Side-chain substitutions in a minibinder against a Bacteroidales DUF1018 protein

The target was a DUF1018 domain-containing protein from Bacteroidales, of which the sequence used may represent a single domain. The site was a mostly helical surface with short adjoining loops, offering a mixture of hydrophobic and polar side chains. All structures and outcomes were computed, so each change in binding is a prediction and not a measurement.

Target sequence: MKQQVTNFGRFYSAFNKLTIHGERDDTRRQFVLQYTGGRTDSLKEITRSEYNALCVGIEALTGSHDELKRRRSIVLKLMQELDVDTTDWAQINDFCRHPRIAGQPFGKLTIDDLMALATKLRSIKRKGWQRKKDEPASATPQQHITYLINLAGNGMKS

Starting binder, 64 residues: QNILVMAMETYPKLKKQGLSDEEIYEKEVREAERAIEAAGGKDKRLERNAKIFLVFLRVVIYNN

The site included target L18, T19 and H21 in a loop, a helical stretch from D26 to Y35, and G57 and L61 on another helix. The binder faced it mainly with its first and third helices. A script chose the substitutions, and each candidate was made from and compared with the working design, meaning the best design up to that point.

1. Y62L replaced a tyrosine near the end of the binder's third helix that lay against target T19, H21 and L76. Predicted affinity decreased, and the starting design was retained. The candidate could not be placed reliably on the target, so its contacts are unknown. Leucine lacks both the flat ring and the hydroxyl, which may suit the polar threonine and histidine better.

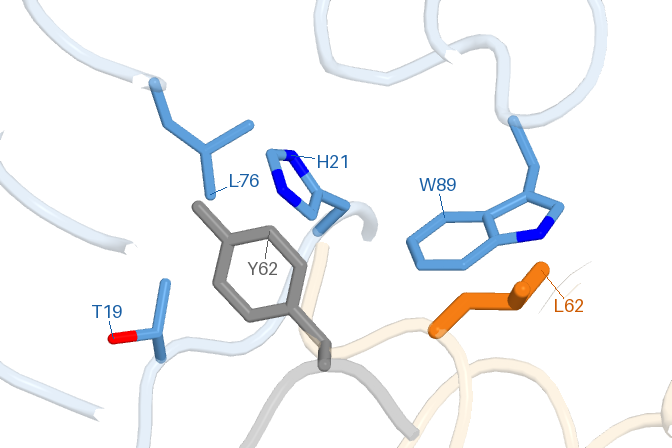
Y62L laid onto the earlier design's pose near target T19, H21, L76 and W89, with the old side chain gray, the new one orange and target residues blue. Each close-up shows one of several predicted models, with close polar atoms joined by dashes; some don't hold up in repeat predictions, and the text doesn't count them.

2. N2W/E23L altered an N-terminal asparagine that grazed target Q34 and Y35, together with a second-helix glutamate that had no persistent target contact. The pair gave a predicted loss and was dropped. No dependable binding geometry emerged. Both substitutions exchanged a polar side chain for a hydrophobic one, but their effects could not be separated.

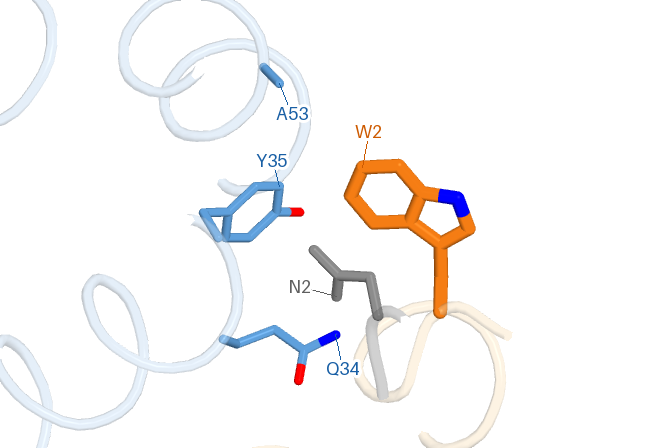
The N2W substitution with target Q34, Y35 and A53.

3. F56Y added a hydroxyl to a third-helix phenylalanine that rested against target Q30, F31 and Q34. Predicted binding was weaker, and F56 stayed. The position of this candidate on the target was uncertain. The hydroxyl may have added length and polarity where there was little room and no suitable hydrogen-bond partner.

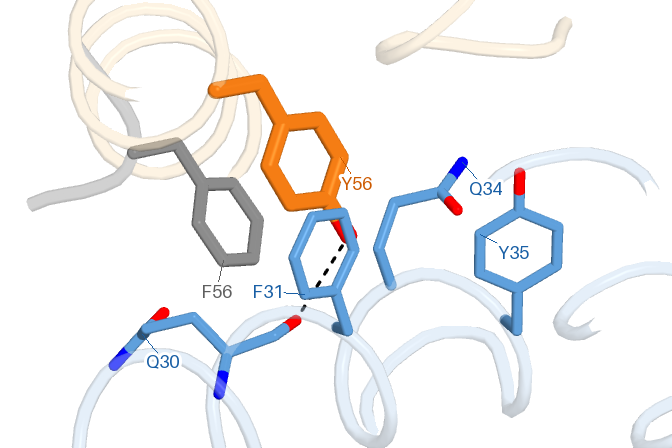
F56Y with target Q30, F31, Q34 and Y35.

4. F56L exchanged the same ring, in contact with target Q30, F31 and Q34, for a branched aliphatic side chain. The result was a large predicted gain, and this candidate became the working design. L56 still met target F31 and Q34 but no longer Q30. Elsewhere, binder N2 gained a hydrogen bond to target Q34, binder L4 reached target G57, and binder K51 formed a salt bridge with target D26. A smaller hydrophobic residue probably let the helices settle more closely onto the site, which would also fit the result with tyrosine.

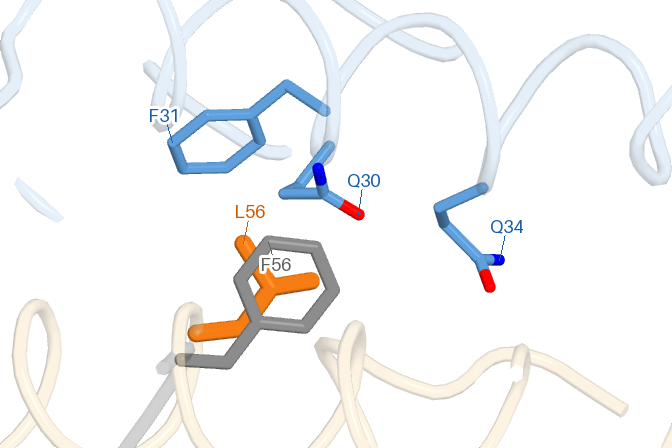
F56L with target Q30, F31 and Q34.

5. M8F put an aromatic ring in place of a first-helix methionine that touched target L61. Predicted affinity decreased sharply, so methionine was kept. The modelling did not settle on a trustworthy complex. Although both residues are hydrophobic, a rigid ring may not fit where a slender chain can bend around its neighbor.

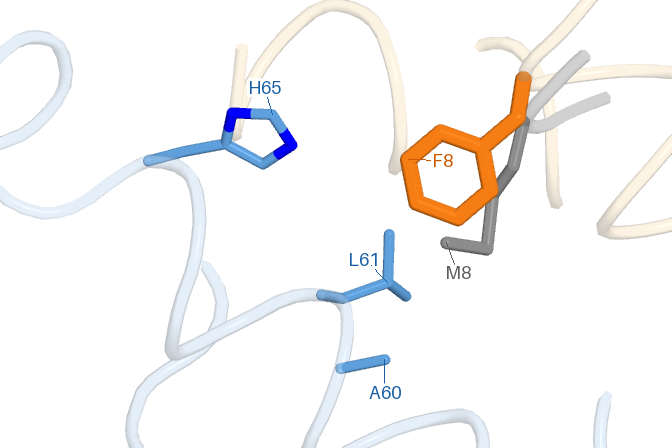
M8F with target A60, L61 and H65.

6. L56R introduced a long, positively charged side chain where leucine contacted target F31 and Q34. The candidate was predicted to bind far more weakly and was discarded. Its docking was too uncertain for contacts to be read. Burying a charge beside target F31 would be costly, consistent with a preference for a compact, nonpolar residue at this position.

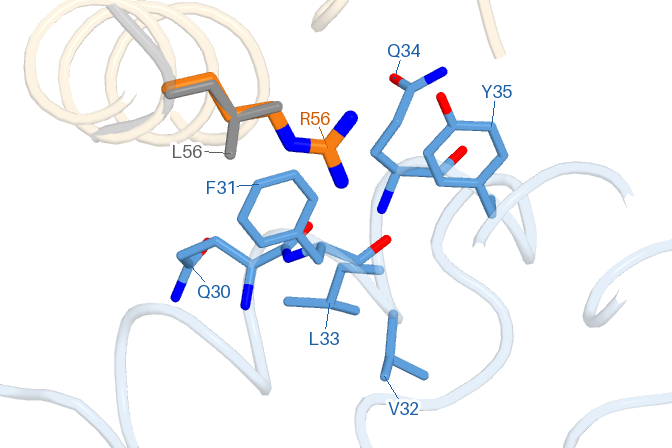
L56R laid onto the earlier design's pose, with target residues Q30 to Y35.

7. I3M changed a first-helix isoleucine that lay against target Q34 and formed a backbone hydrogen bond with it. Predicted affinity increased, and the substitution was carried forward. M3 preserved both interactions, while binder Q1 gained a backbone hydrogen bond to target Q34 and binder N2 switched its hydrogen bond from target Q34 to Y35. Removing the β-branched side chain may have allowed the N-terminus to sit more favorably.

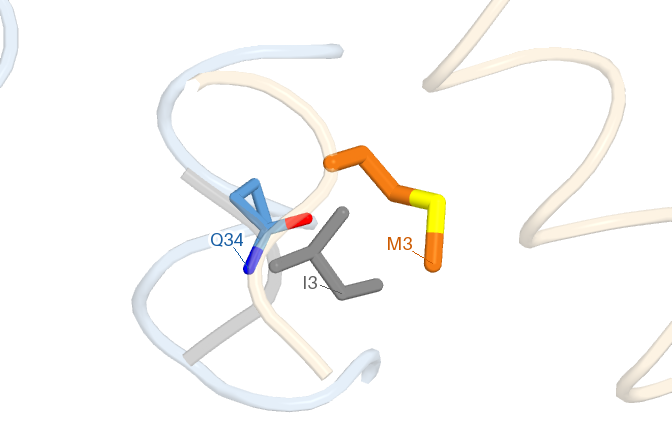
I3M with target Q34.

8. R48Y replaced a third-helix arginine that lay over target G38, in a loop. A large predicted loss followed, and R48 was retained. Y48 still touched target G38 and also reached L33, so the contacts alone did not explain the outcome. The charge or flexibility of arginine may have suited this loop, where glycine leaves the backbone exposed.

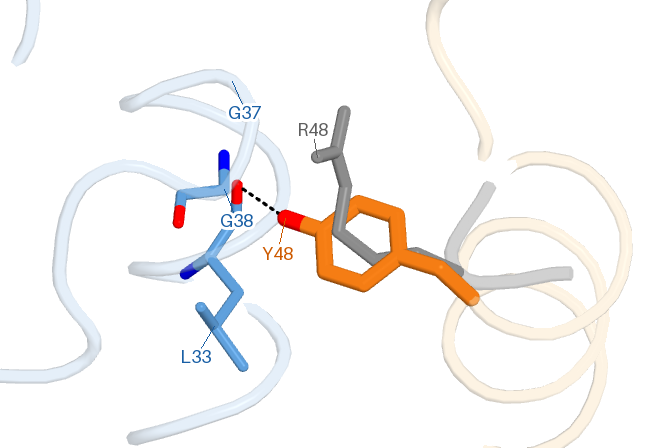
R48Y with target L33, G37 and G38.

9. V59I lengthened by one carbon a third-helix valine in contact with target L18. Predicted binding was weaker, leaving the working design unchanged. I59 touched target I20 and T27 as well as L18, but binder V55 lost its contact with target T27. The extra bulk may have displaced the neighboring turn of the helix from the target surface.

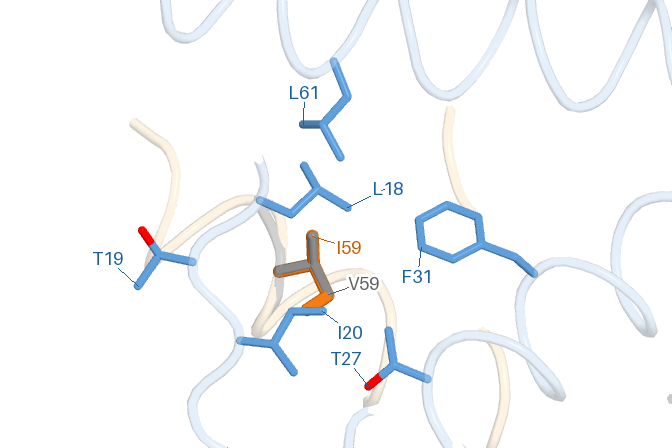
V59I with target L18, T19, I20, T27, F31 and L61.

10. I52H placed an imidazole ring at a third-helix position where isoleucine leaned on target L33 and Q34. Predicted affinity decreased markedly, and the substitution was not adopted. No credible bound arrangement was obtained. A flat, polar ring was probably a poor replacement for an aliphatic group next to the target leucine and the nonpolar stem of the glutamine.

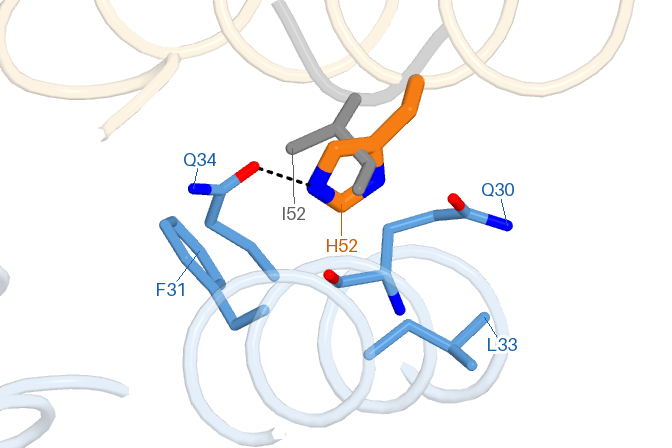
I52H with target Q30, F31, L33 and Q34.

11. L4A shortened a first-helix leucine that contacted target F31 and G57. Predicted binding was much weaker, and L4 remained. Alanine reached neither residue and only brushed target Q34 and Y35. A methyl group was probably too small to cover the hydrophobic surface between these target helices.

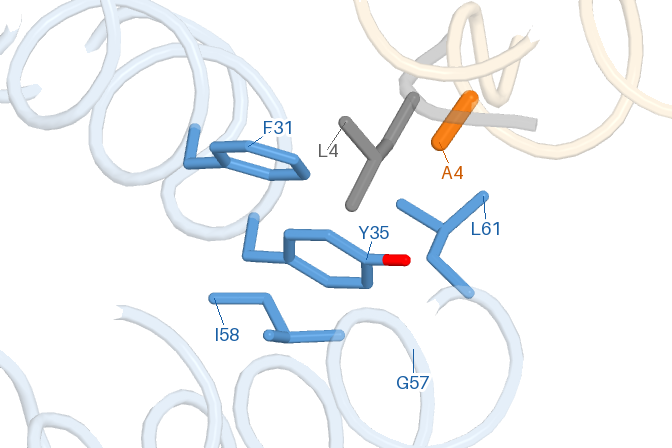
L4A with target F31, Y35, G57, I58 and L61.

12. N2Q extended by one methylene the binder asparagine that was hydrogen-bonded to target Y35. This produced a large predicted loss, so N2 was kept. Q2 lacked that bond and made only glancing contact with target Q34. Binder V59 gained contact with target F31, while binder R48 lost contact with target G38. The amide was unchanged, which suggests that its distance from the backbone mattered.

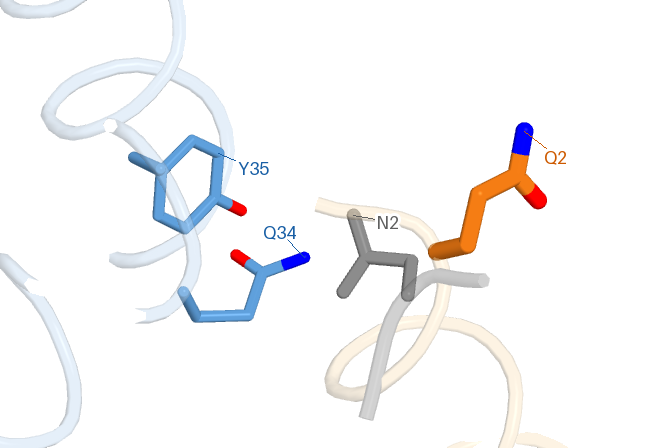
N2Q with target Q34 and Y35.

13. M8K substituted lysine for the binder methionine, which by then only skimmed target L61. Predicted affinity was essentially unchanged, and the working design stood. K8 lay against target L61 and binder V59 gained contact with target F31, but binder N2 lost its hydrogen bond to target Y35. Taken with M8F, this suggested that a flexible, unbranched chain mattered more here than the absence of charge.

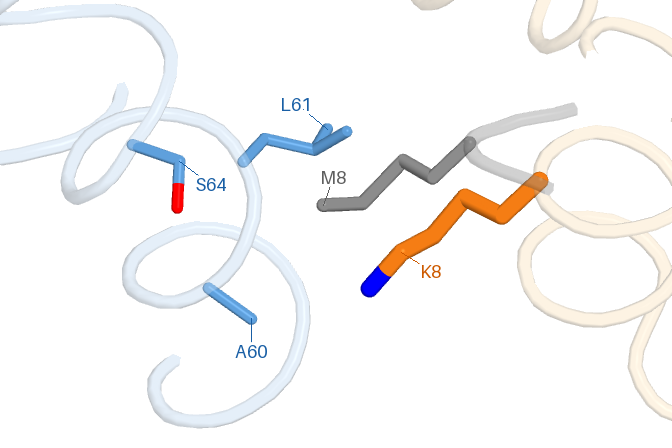
M8K with target A60, L61 and S64.

14. M3Y introduced an aromatic ring where methionine contacted target Q34 and made a backbone hydrogen bond to it. Predicted binding was about the same, and M3 was retained. Y3 kept both interactions. Binder V59 and V60 gained contacts with target F31 and L61, respectively, while the hydrogen bond from binder N2 to target Y35 disappeared. A backbone bond can survive very different side chains, and tyrosine, like methionine, lacks the β-branch of the original isoleucine.

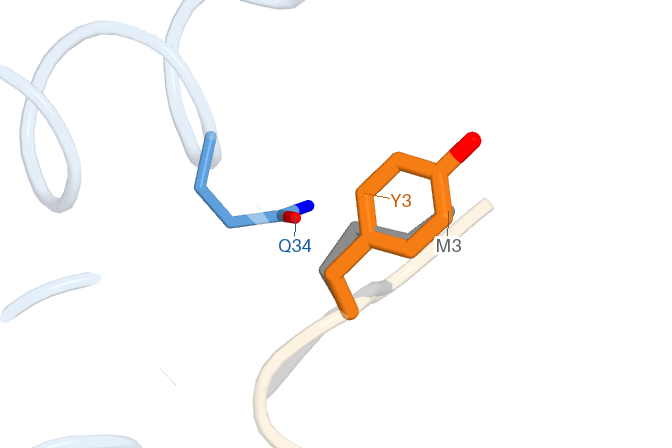
M3Y with target Q34.

15. L4F/R58K enlarged the binder leucine that met target F31 and G57, and exchanged a third-helix arginine at the fringe of target H21 for lysine. The candidate was predicted to bind more tightly and became the working design. F4 contacted target F31, Y35, G57 and L61, whereas K58 remained marginal to target H21. Binder N2, V59 and N63 gained contacts with target Q34, F31 and L61, respectively. Fuller coverage of the hydrophobic patch by F4 is a plausible explanation and agrees with L4A, but neither substitution was tested alone.

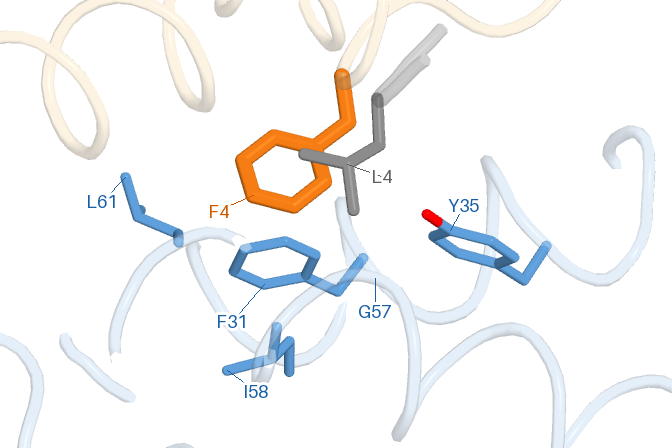
The L4F substitution with target F31, Y35, G57, I58 and L61.

16. N2Y replaced the binder asparagine, which now touched target Q34 in addition to hydrogen-bonding with target Y35. Predicted affinity decreased steeply, and the candidate was set aside. Y2 lay against target Q34, Y35 and A53 without the hydrogen bond, and binder L56 regained contact with target Q34. However, binder Q1 and M3 lost their backbone hydrogen bonds to target Q34, and binder F4 lost contact with target Y35. The ring probably pushed the N-terminus out of position, in keeping with the predicted losses for the other candidates with a larger residue here.

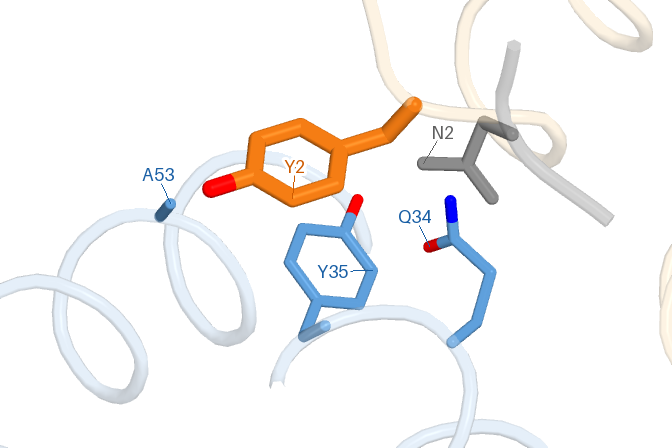
N2Y with target Q34, Y35 and A53.

17. K51R changed a third-helix lysine that formed a salt bridge with target D26 and lay along target Q30. There was no appreciable change in predicted affinity, and K51 was kept. R51 maintained the salt bridge and made a hydrogen bond to target Q30. Either positive residue appeared adequate, perhaps because an added polar bond largely replaces one to water.

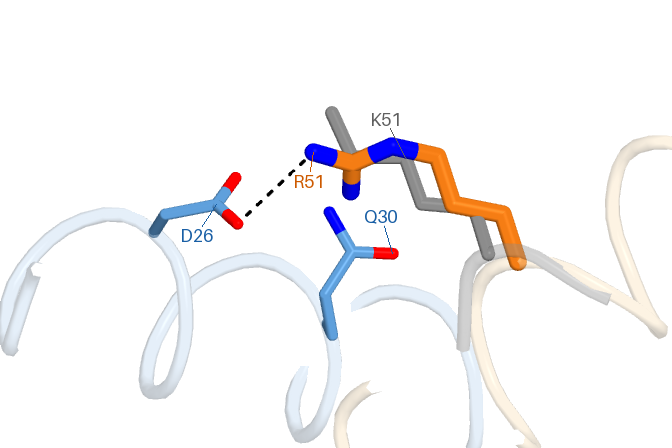
K51R with target D26 and Q30.

The best design overall was candidate 15, which carried I3M/L4F/F56L/R58K relative to the start. It was predicted to bind far more tightly than the starting binder, and its interface was modelled with confidence.

Final binder: QNMFVMAMETYPKLKKQGLSDEEIYEKEVREAERAIEAAGGKDKRLERNAKIFLVLLKVVIYNN

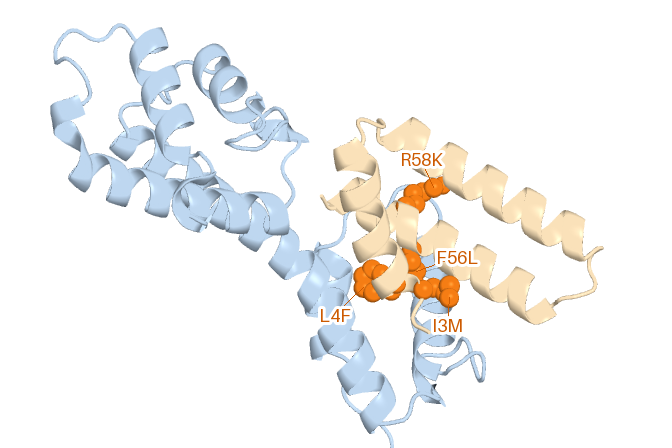
The whole final complex, with the target pale blue, the binder pale orange and the side chains that differ from the start as orange spheres.

The predictions favored a hydrophobic center around target F31, with side-chain size matched to each position. Binder position 4 needed a large nonpolar residue, and phenylalanine, adopted alongside R58K, spanned target F31, Y35, G57 and L61. The third helix was best served by compact aliphatic residues: I52 against target L33 and Q34, L56 against target F31, and V59 against target L18 and F31. Binder V55, which was not varied, covered target T27 and Q30.

Around this center, the predictions favored a short amide at binder position 2 for target Y35, and methionine or tyrosine at position 3, with binder residues 1 and 3 making backbone hydrogen bonds to target Q34. Lysine or arginine at binder position 51 paired with target D26, and methionine or lysine suited position 8 near target L61. Binder R48 beside target G38 and binder Y62 beside target H21 were each preferred to the one alternative tried. Binder N63, also unvaried, hydrogen-bonded to the backbone of target T19.

The predictions disfavored larger residues at binder positions 2 and 59, truncation at 4, rings at 8, 48, 52 and 56, positive charge at 56, and leucine at 62. Extra contacts from a single side chain did not by themselves bring a predicted gain, particularly when neighboring interactions were lost.